Interviewer: What is the target?

Designer: A septum formation family protein from Streptomyces, possibly just one domain of it. The site takes in a strand, neighbouring helices and several loops.

Interviewer: The target sequence is: MFALFLGAPGTGQAFAAADTDDIEVGDCFNTGAEIKAEAPAPLSVDIVPCEEPHQSEVFAVVTLPGGPYPGETKVIATADEKCRGRELFDYIGADPELPDTMRGYYYYPRPDNWADGDREISCFLADSAGPSTGSVRAATS

The starting design, an 85-residue minibinder, is: QEEDDDEDDEKRKDGRRRKPHRFFDRKELYIFILYMLYLQAEYFLKAVRYMQDNPDKDEEKLRYLKEKAKEYLRKFKKYLKKLKQ

Structure prediction before any mutation:
Amino acid sequence: MFALFLGAPGTGQAFAAADTDDIEVGDCFNTGAEIKAEAPAPLSVDIVPCEEPHQSEVFAVVTLPGGPYPGETKVIATADEKCRGRELFDYIGADPELPDTMRGYYYYPRPDNWADGDREISCFLADSAGPSTGSVRAATS
Amino acid sequence: QEEDDDEDDEKRKDGRRRKPHRFFDRKELYIFILYMLYLQAEYFLKAVRYMQDNPDKDEEKLRYLKEKAKEYLRKFKKYLKKLKQ
Repeated sequence: MFALFLGAPGTGQAFAAADTDDIEVGDCFNTGAEIKAEAPAPLSVDIVPCEEPHQSEVFAVVTLPGGPYPGETKVIATADEKCRGRELFDYIGADPELPDTMRGYYYYPRPDNWADGDREISCFLADSAGPSTGSVRAATS
Repeated sequence: QEEDDDEDDEKRKDGRRRKPHRFFDRKELYIFILYMLYLQAEYFLKAVRYMQDNPDKDEEKLRYLKEKAKEYLRKFKKYLKKLKQ
């Protein structure tokens, strides 16, 4: 019995579950658990419209070159550099309204992710105080 | 069959779970934004100075450059207040 609840898809489960190497710039997502540094993440995230409550918003994605795994230290150094780049400023603009609890994070490929074909660093913003509604993306052309 | 690939078992048990790595806290994010705003303001202030010294200056373009410089300086000051809070 489908109710006609306008705007009620995604009732706590993924409408578009995506691997963490499949999220794209502009995606908003949830993981079901609080975003905390070094806390285990699920294998996939729930992509939701940014108008819906979401933990995280992706502002940049970097694809690493193929070949042997570069090593975690080098991958992290690359992610630190790329996620602190011009892409963040361009995404949020010159006058963002960010809460004081907003933090920057990224997902990066670990050796086993790499073995499965993952080549992506995904840079995102997440509010440590809880979910957000609305996008922090500046008006774009 | 690939039974000799012990990495398959290890990958499926532990290694597919990603962990978010934090690269900015609030203070670092605001400092980054301040720096980018400063660079934008500096760019437009230099353009204003160059245009003012140009005998062929276009007053409309000069006004535009001045307004952009003021805009970025206002935003810089706004974010500086937020950092102090």

How do they meet?

Designer: A binder loop leads into a short strand that pairs with the target's strand, and two binder helices lie alongside. All structures and binding effects here are computed predictions, not laboratory measurements. Each variant is compared with the parent sequence, the best design so far.

Interviewer: Take R18V/R26Y. Binder loop residue R18 hydrogen-bonds to target T20 and forms a salt bridge with target D118, while R26, in the first helix, pairs with target D100. Do the edits reduce affinity?

Designer: Yes, predicted affinity decreases, and no reliable pose emerges. Both edits remove a positive partner for a target aspartate, which may contribute.

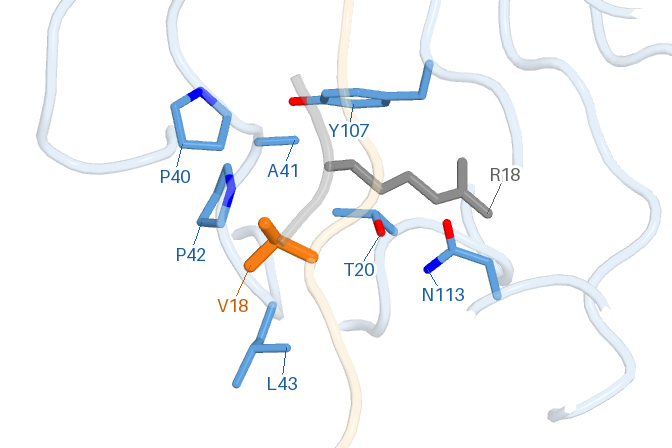
R18V near target T20, A41 and Y107, with the old side chain gray, the new one orange and target residues blue. Only one of the repeated predictions is pictured each time, with dashes for its possible hydrogen bonds; the text counts only contacts that most of the models share.

Interviewer: In the binder, loop residue R17 rests on target P40 and L43, Y30 hydrogen-bonds to target D100, and second-helix K75 lies against target A94 and D95. How does R17F/Y30W/K75E alter recognition?

Designer: Predicted recognition worsens, leaving the placement uncertain. Losing the tyrosine hydroxyl or putting an acid beside target D95 could each be costly.

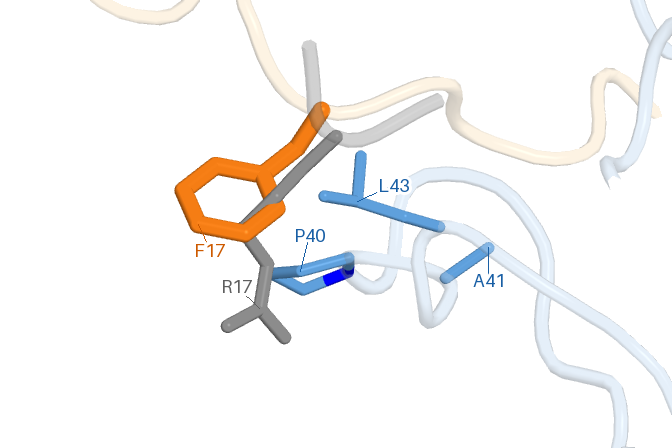
R17F beside target P40, A41 and L43.

Interviewer: Binder K19 lies along target E38 and A39. In the first helix, L29 touches target L98 and M102, and F32 covers target L88 and F89. Is binding lost with K19F/L29K/F32W?

Designer: Yes, modelled binding declines, with no trustworthy pose. A charge and a larger ring may fit that greasy patch poorly.

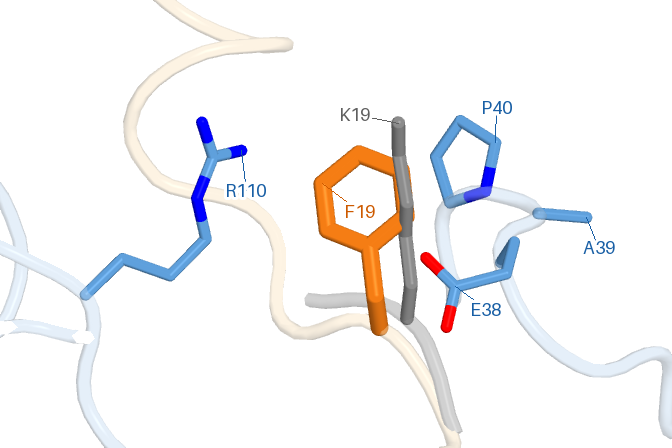
K19F with target E38, A39 and R110.

Interviewer: On the binder strand, R22 contacts target R103 and Y105, and F24 contacts target R84 and L88. Would swapping the parent sequence for R22K/F24K improve our hit?

Designer: No, it's a large predicted setback, and the binder finds no dependable position. I suspect a lysine at 24 suits neither the target's leucine nor its positive arginine, though both edits could contribute.

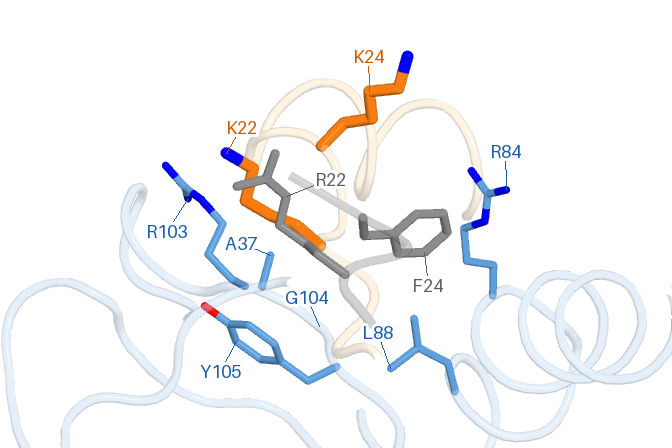
R22K/F24K among target R84, L88, R103 and Y105.

Interviewer: Binder K11 has no lasting contact, while P20, just before the strand, nestles against target I35 and Y107. Is binding worse or better with K11R/P20K?

Designer: Worse, by prediction, and the pose is unresolved. Proline may help by stiffening the loop while offering a compact nonpolar surface.

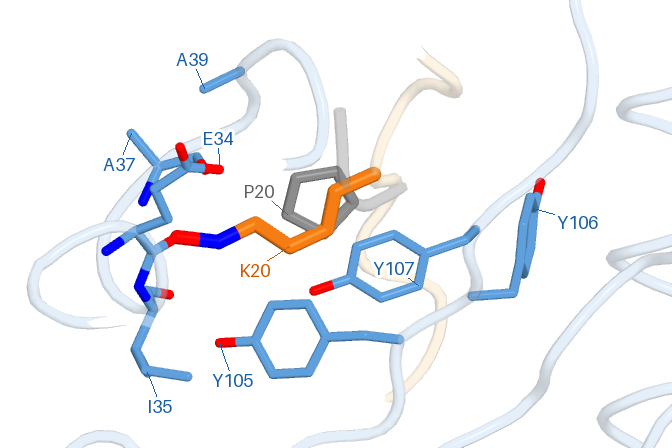
P20K near target I35, Y105 and Y107.

Interviewer: Now K11L/H21G/K75A. Binder K11 is free, K75 meets target A94 and D95, and strand residue H21 hydrogen-bonds to target E38 and lies on target Y106 and Y108. Does this sacrifice binding strength?

Designer: No, predicted strength is about preserved, and the parent sequence stays. Binder L11 remains free, and G21 and A75 only graze the target. The pose shifts and binder R17 gains a salt bridge with target D112, perhaps compensating.

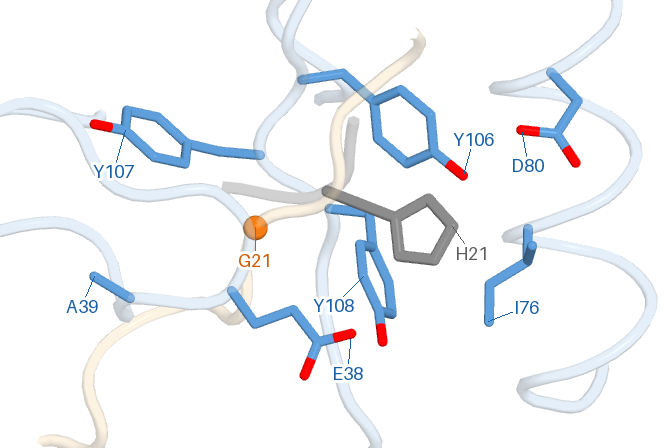
H21G beside target E38, Y106 and Y108.

Interviewer: Consider R17Y/F24M/L37N. Binder R17 rests on target P40 and L43, F24 on target R84 and L88, and first-helix L37 on target F89. Do these edits reduce affinity?

Designer: No, predicted affinity increases greatly, and this becomes the parent sequence. Binder Y17 hydrogen-bonds to target R110 and, through its backbone, to target N113. M24 keeps the phenylalanine's contacts, and N37 adds a hydrogen bond to the backbone of target A94. Adding polar anchors while retaining packing plausibly helps, but no single edit can take the credit.

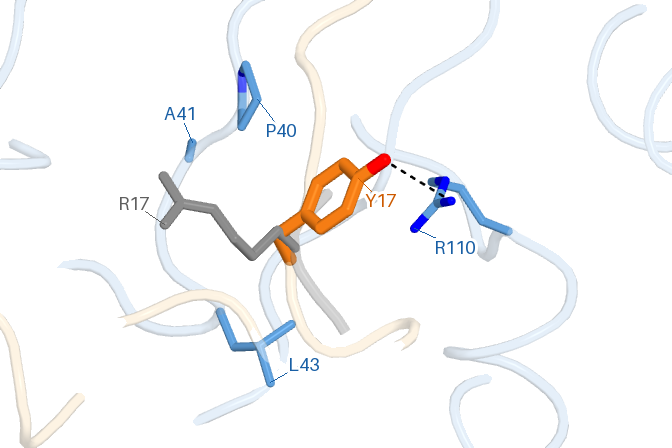
R17Y with target P40, L43 and R110.

Interviewer: Binder Y17 now leans on target P40 and R110, and H21 still engages target E38 and Y106. How does Y17G/H21G alter recognition?

Designer: Predicted recognition worsens sharply. Binder G17 merely brushes the target, and G21 keeps only its backbone pairing with target Y106. Two glycines remove packing and probably loosen the chain.

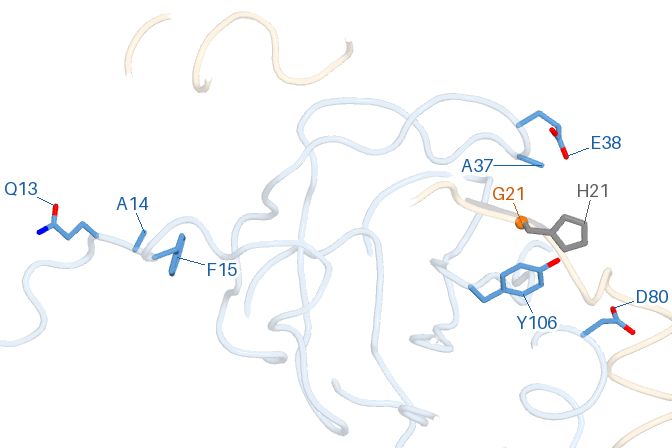
H21G near target E38, D80 and Y106.

Interviewer: Is binding lost with H21R/L29S/Y30Q? Binder H21 touches target E38 and Y106, L29 only skims target L88 in this parent sequence, and Y30 bonds to target D100.

Designer: Yes, computed binding declines. Binder R21 gains a salt bridge with target D80, but S29 and Q30 have no lasting contacts. The new bridge may not repay what the helix gives up.

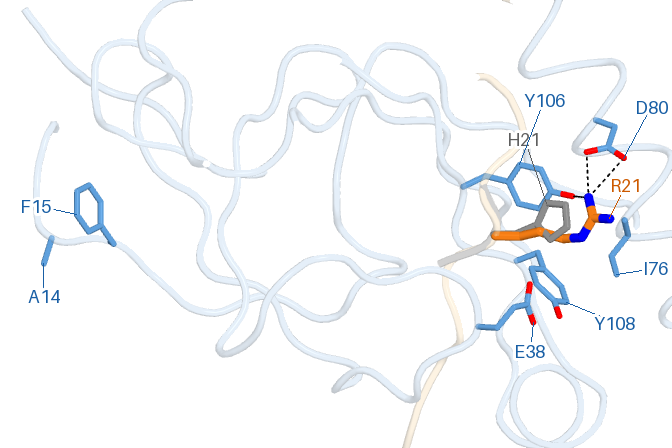
H21R among target I76, D80 and Y106.

Interviewer: Binder Y35 and F44, in the first helix, make no consistent target contact. Would switching to Y35L/F44Y improve our hit?

Designer: No, it's predicted to be a lateral change, so we keep the parent sequence. Neither replacement engages the target, which probably explains it.

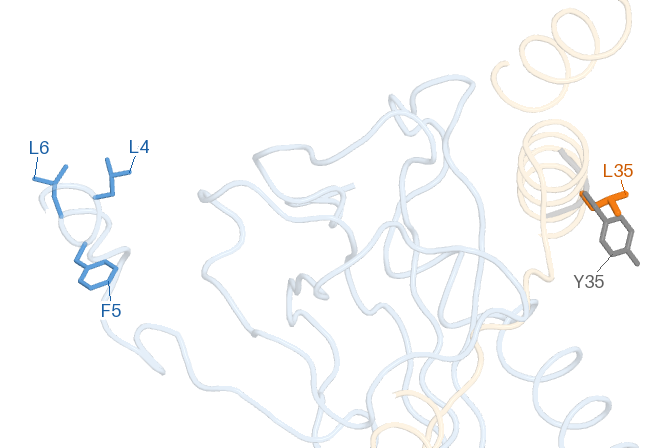
Y35L with target L4, F5 and L6.

Interviewer: Binder P20 fits against target I35 and Y107 and shares a backbone bond with target E38. H21 contacts target E38 and Y106. Is binding worse or better with P20I/H21Y?

Designer: Worse, in the prediction. Binder I20 reaches target A37, A41, Y105 and Y107, and Y21 touches target I76, Y106 and Y108. However, both bonds to target E38 disappear, so extra nonpolar contact may not replace the original fit.

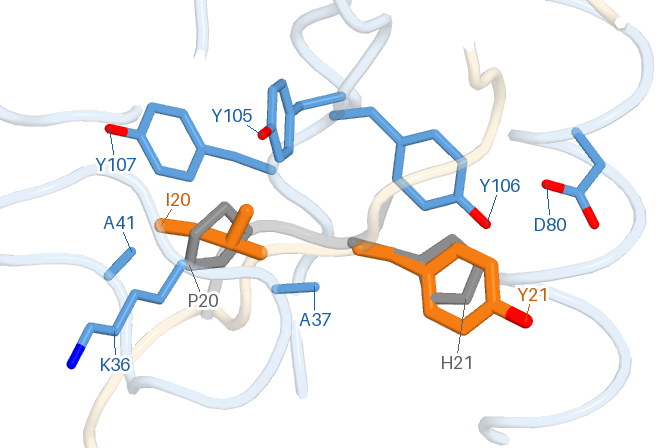
P20I/H21Y near target A37, Y105, Y106 and Y107.

Interviewer: Binder R18 now lies on target L43 and Y107, with a backbone bond to target A41. R22 sits against target R103 and Y105. Does R18H/R22E sacrifice binding strength?

Designer: No, predicted strength improves, making this the parent sequence. Binder H18 meets target P42 and R110 and hydrogen-bonds to target D112. E22 keeps its packing and adds a salt bridge with target K36. An acid plausibly suits that positive neighbourhood, but the edits come together and the pose shifts. Binder G15 now pairs with the backbone of target P42, and Y17 bonds to that of target D21.

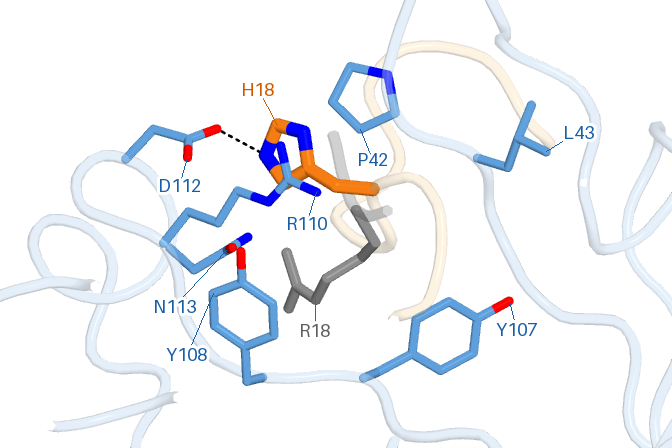
R18H among target P42, R110 and D112.

Interviewer: Binder D8 has no regular partner, P20 now sits among target I35, Y105, Y107 and F124, and H21 lies on target Y106. Does D8E/P20A/H21G reduce affinity?

Designer: Yes, predicted affinity falls steeply. Binder E8 stays free. A20 gains backbone bonds but keeps only target Y107 from that cluster, and G21 retains just its strand pairing. The pose moves, perhaps because the entry to the strand becomes too flexible.

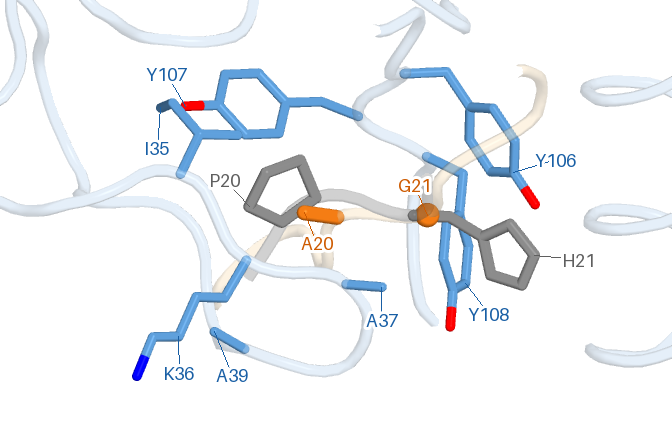
P20A/H21G beside target I35, Y106 and Y107.

Interviewer: Binder loop residue R12 grazes target S44, and second-helix K78 forms a salt bridge with target D95. How does R12K/K78E alter recognition?

Designer: Modelled recognition worsens. Binder K12 just brushes target D112, and E78 puts a negative charge beside target D95. Repulsion is a likely cost, even though binder K75 takes over the bridge. The loop also loses backbone bonds.

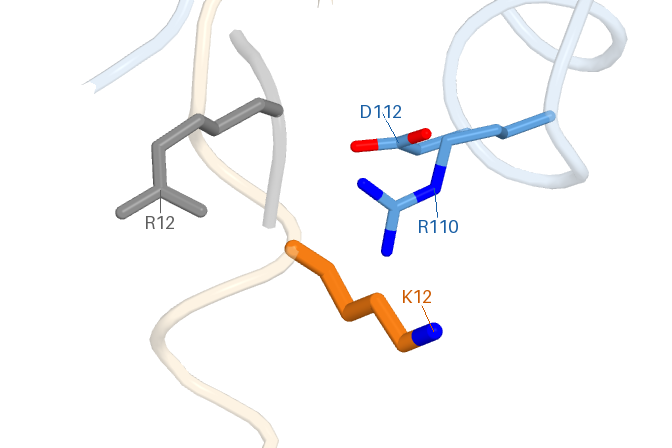
R12K near target R110 and D112, with the old binder laid onto the new pose.

Interviewer: Binder H21 lies on target Y106, and R26 pairs with target D100. Is binding lost with H21G/R26Y?

Designer: Yes, predicted binding declines sharply. Binder G21 keeps only its backbone bond, Y26 touches target D100 without a salt bridge, and the pose shifts. Since an earlier variant tolerates G21 and both R26Y variants fare worse, the lost bridge is a reasonable suspect, though unproven.

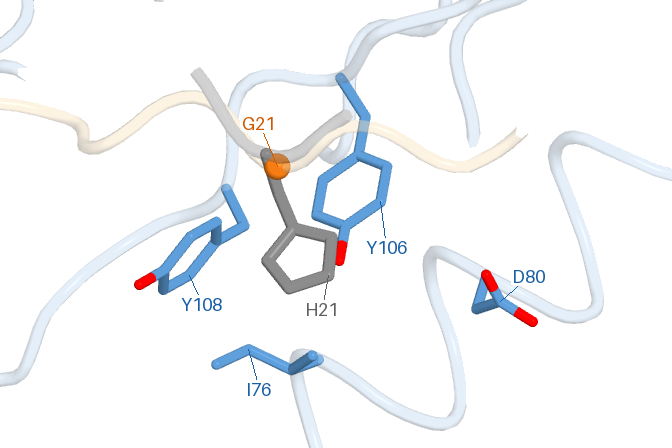
H21G with target I76, D80, Y106 and Y108.

Interviewer: Binder K19 now forms a salt bridge with target E38, and P20 occupies the cluster around target Y107. Would adopting K19R/P20A improve our hit?

Designer: No, a large setback is predicted. Binder R19 bonds to the backbone of target E38 instead, A20 touches only target Y107, and the pose moves. Every variant replacing P20 fares worse, suggesting its shape matters, although it never changes alone.

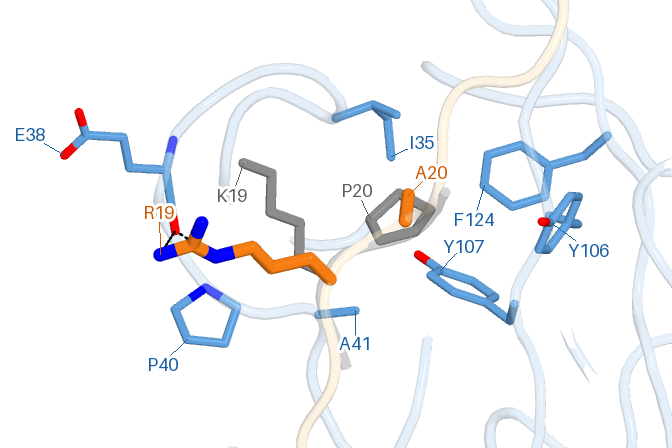
K19R/P20A near target I35, E38, Y107 and F124.

Interviewer: Binder R12 skims target S44, and first-helix M36 rests on target R86 and F89. Strand residue F23 is surrounded by target F59, C83, R84 and G104 through Y106. Is binding worse or better with R12H/F23I/M36L?

Designer: Much worse, as modelled, with no credible pose. A branched isoleucine probably cannot fill that pocket as a flat ring does, though the other edits may contribute.

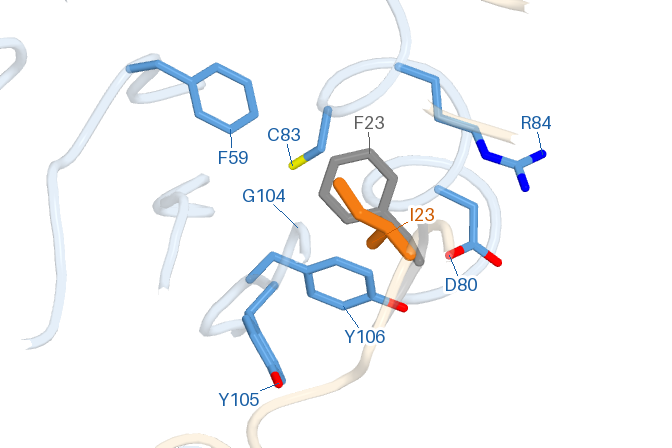
F23I among target F59, C83, R84 and Y106.

Interviewer: Binder F23 fills that pocket, and first-helix Q40 hydrogen-bonds to target R86 and touches target F89. Does F23L/Q40Y sacrifice binding strength?

Designer: Yes, much of the predicted strength is sacrificed. Binder L23 keeps its backbone bonds but no longer reaches target F59. Y40 still touches target F89 but loses the hydrogen bond. This again suggests the pocket prefers phenylalanine, without isolating that effect.

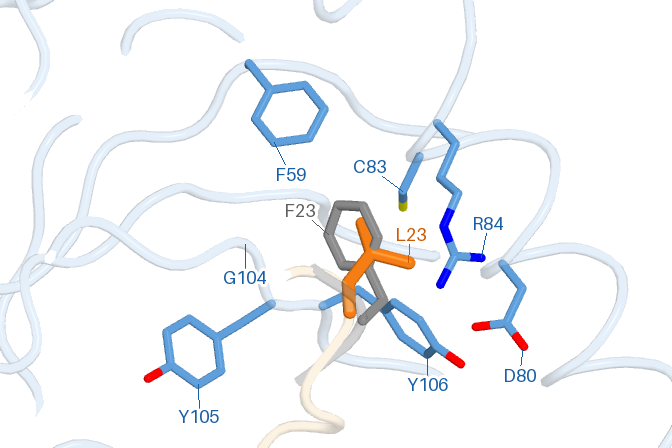
F23L among target F59, D80, C83 and Y106.

Interviewer: Binder R12 grazes target S44, H21 lies on target Y106, and K75 meets target A94 and D95. Does R12E/H21Y/K75R reduce affinity?

Designer: Yes, predicted affinity decreases. Binder E12 has no lasting contact, while Y21 and R75 keep the same partners. Backbone bonds made by binder residues 15 to 17 or their neighbours on the target are lost, but the edited residues' contacts don't explain why.

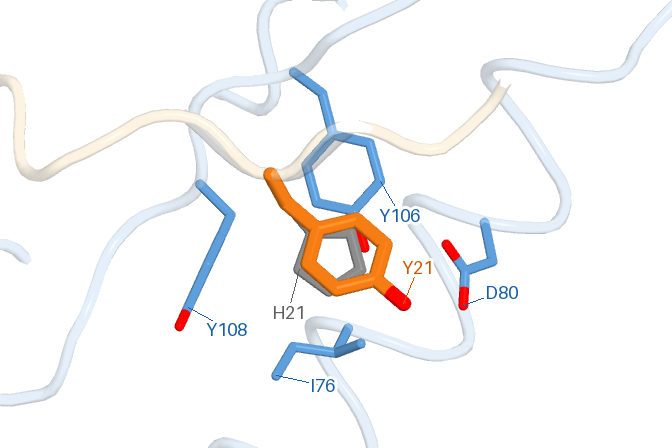
H21Y near target I76, D80, Y106 and Y108.

Interviewer: Which design is best overall?

Designer: The one carrying R17Y/R18H/R22E/F24M/L37N. It is predicted to bind far better than the start, with a confidently modelled interface.

Its sequence is: QEEDDDEDDEKRKDGRYHKPHEFMDRKELYIFILYMNYLQAEYFLKAVRYMQDNPDKDEEKLRYLKEKAKEYLRKFKKYLKKLKQ

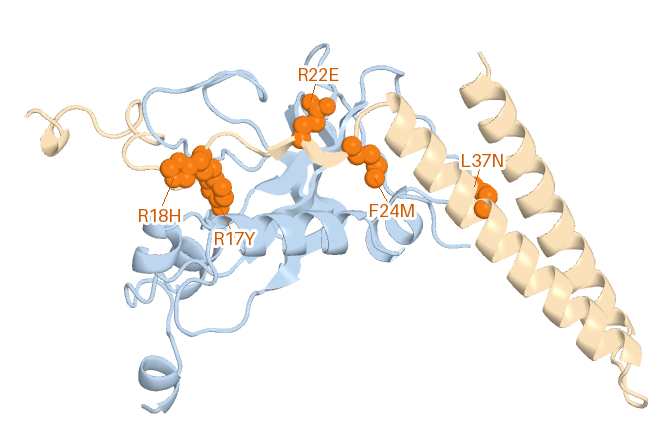
The whole final complex, with the target pale blue, the binder pale orange and side chains that differ from the start as orange spheres.

Interviewer: What does this target want from a binder?

Designer: The predictions favor a strand paired with target G104 and Y106, with binder F23 reaching target F59, compact P20 against the target's aromatic cluster, and nonpolar M24 on target L88. Around that core, they favor rings that can hydrogen-bond at binder 17 and 18, and histidine at 21, though one variant tolerates glycine there.

They also favor matched charges: binder K19 with target E38, E22 with target K36, R26 with target D100, and K78 with target D95. Along the first helix, binder L29, F32, I33 and M36 cover the nonpolar patch around target L88, F89, I92 and L98, while binder Y30, N37 and Q40 supply hydrogen bonds.

Because every variant combines edits, these preferences are inferences. They argue against replacing binder P20 or F23, stripping side chains from the loop and strand together, putting lysine against the nonpolar patch, or placing acids beside target D95.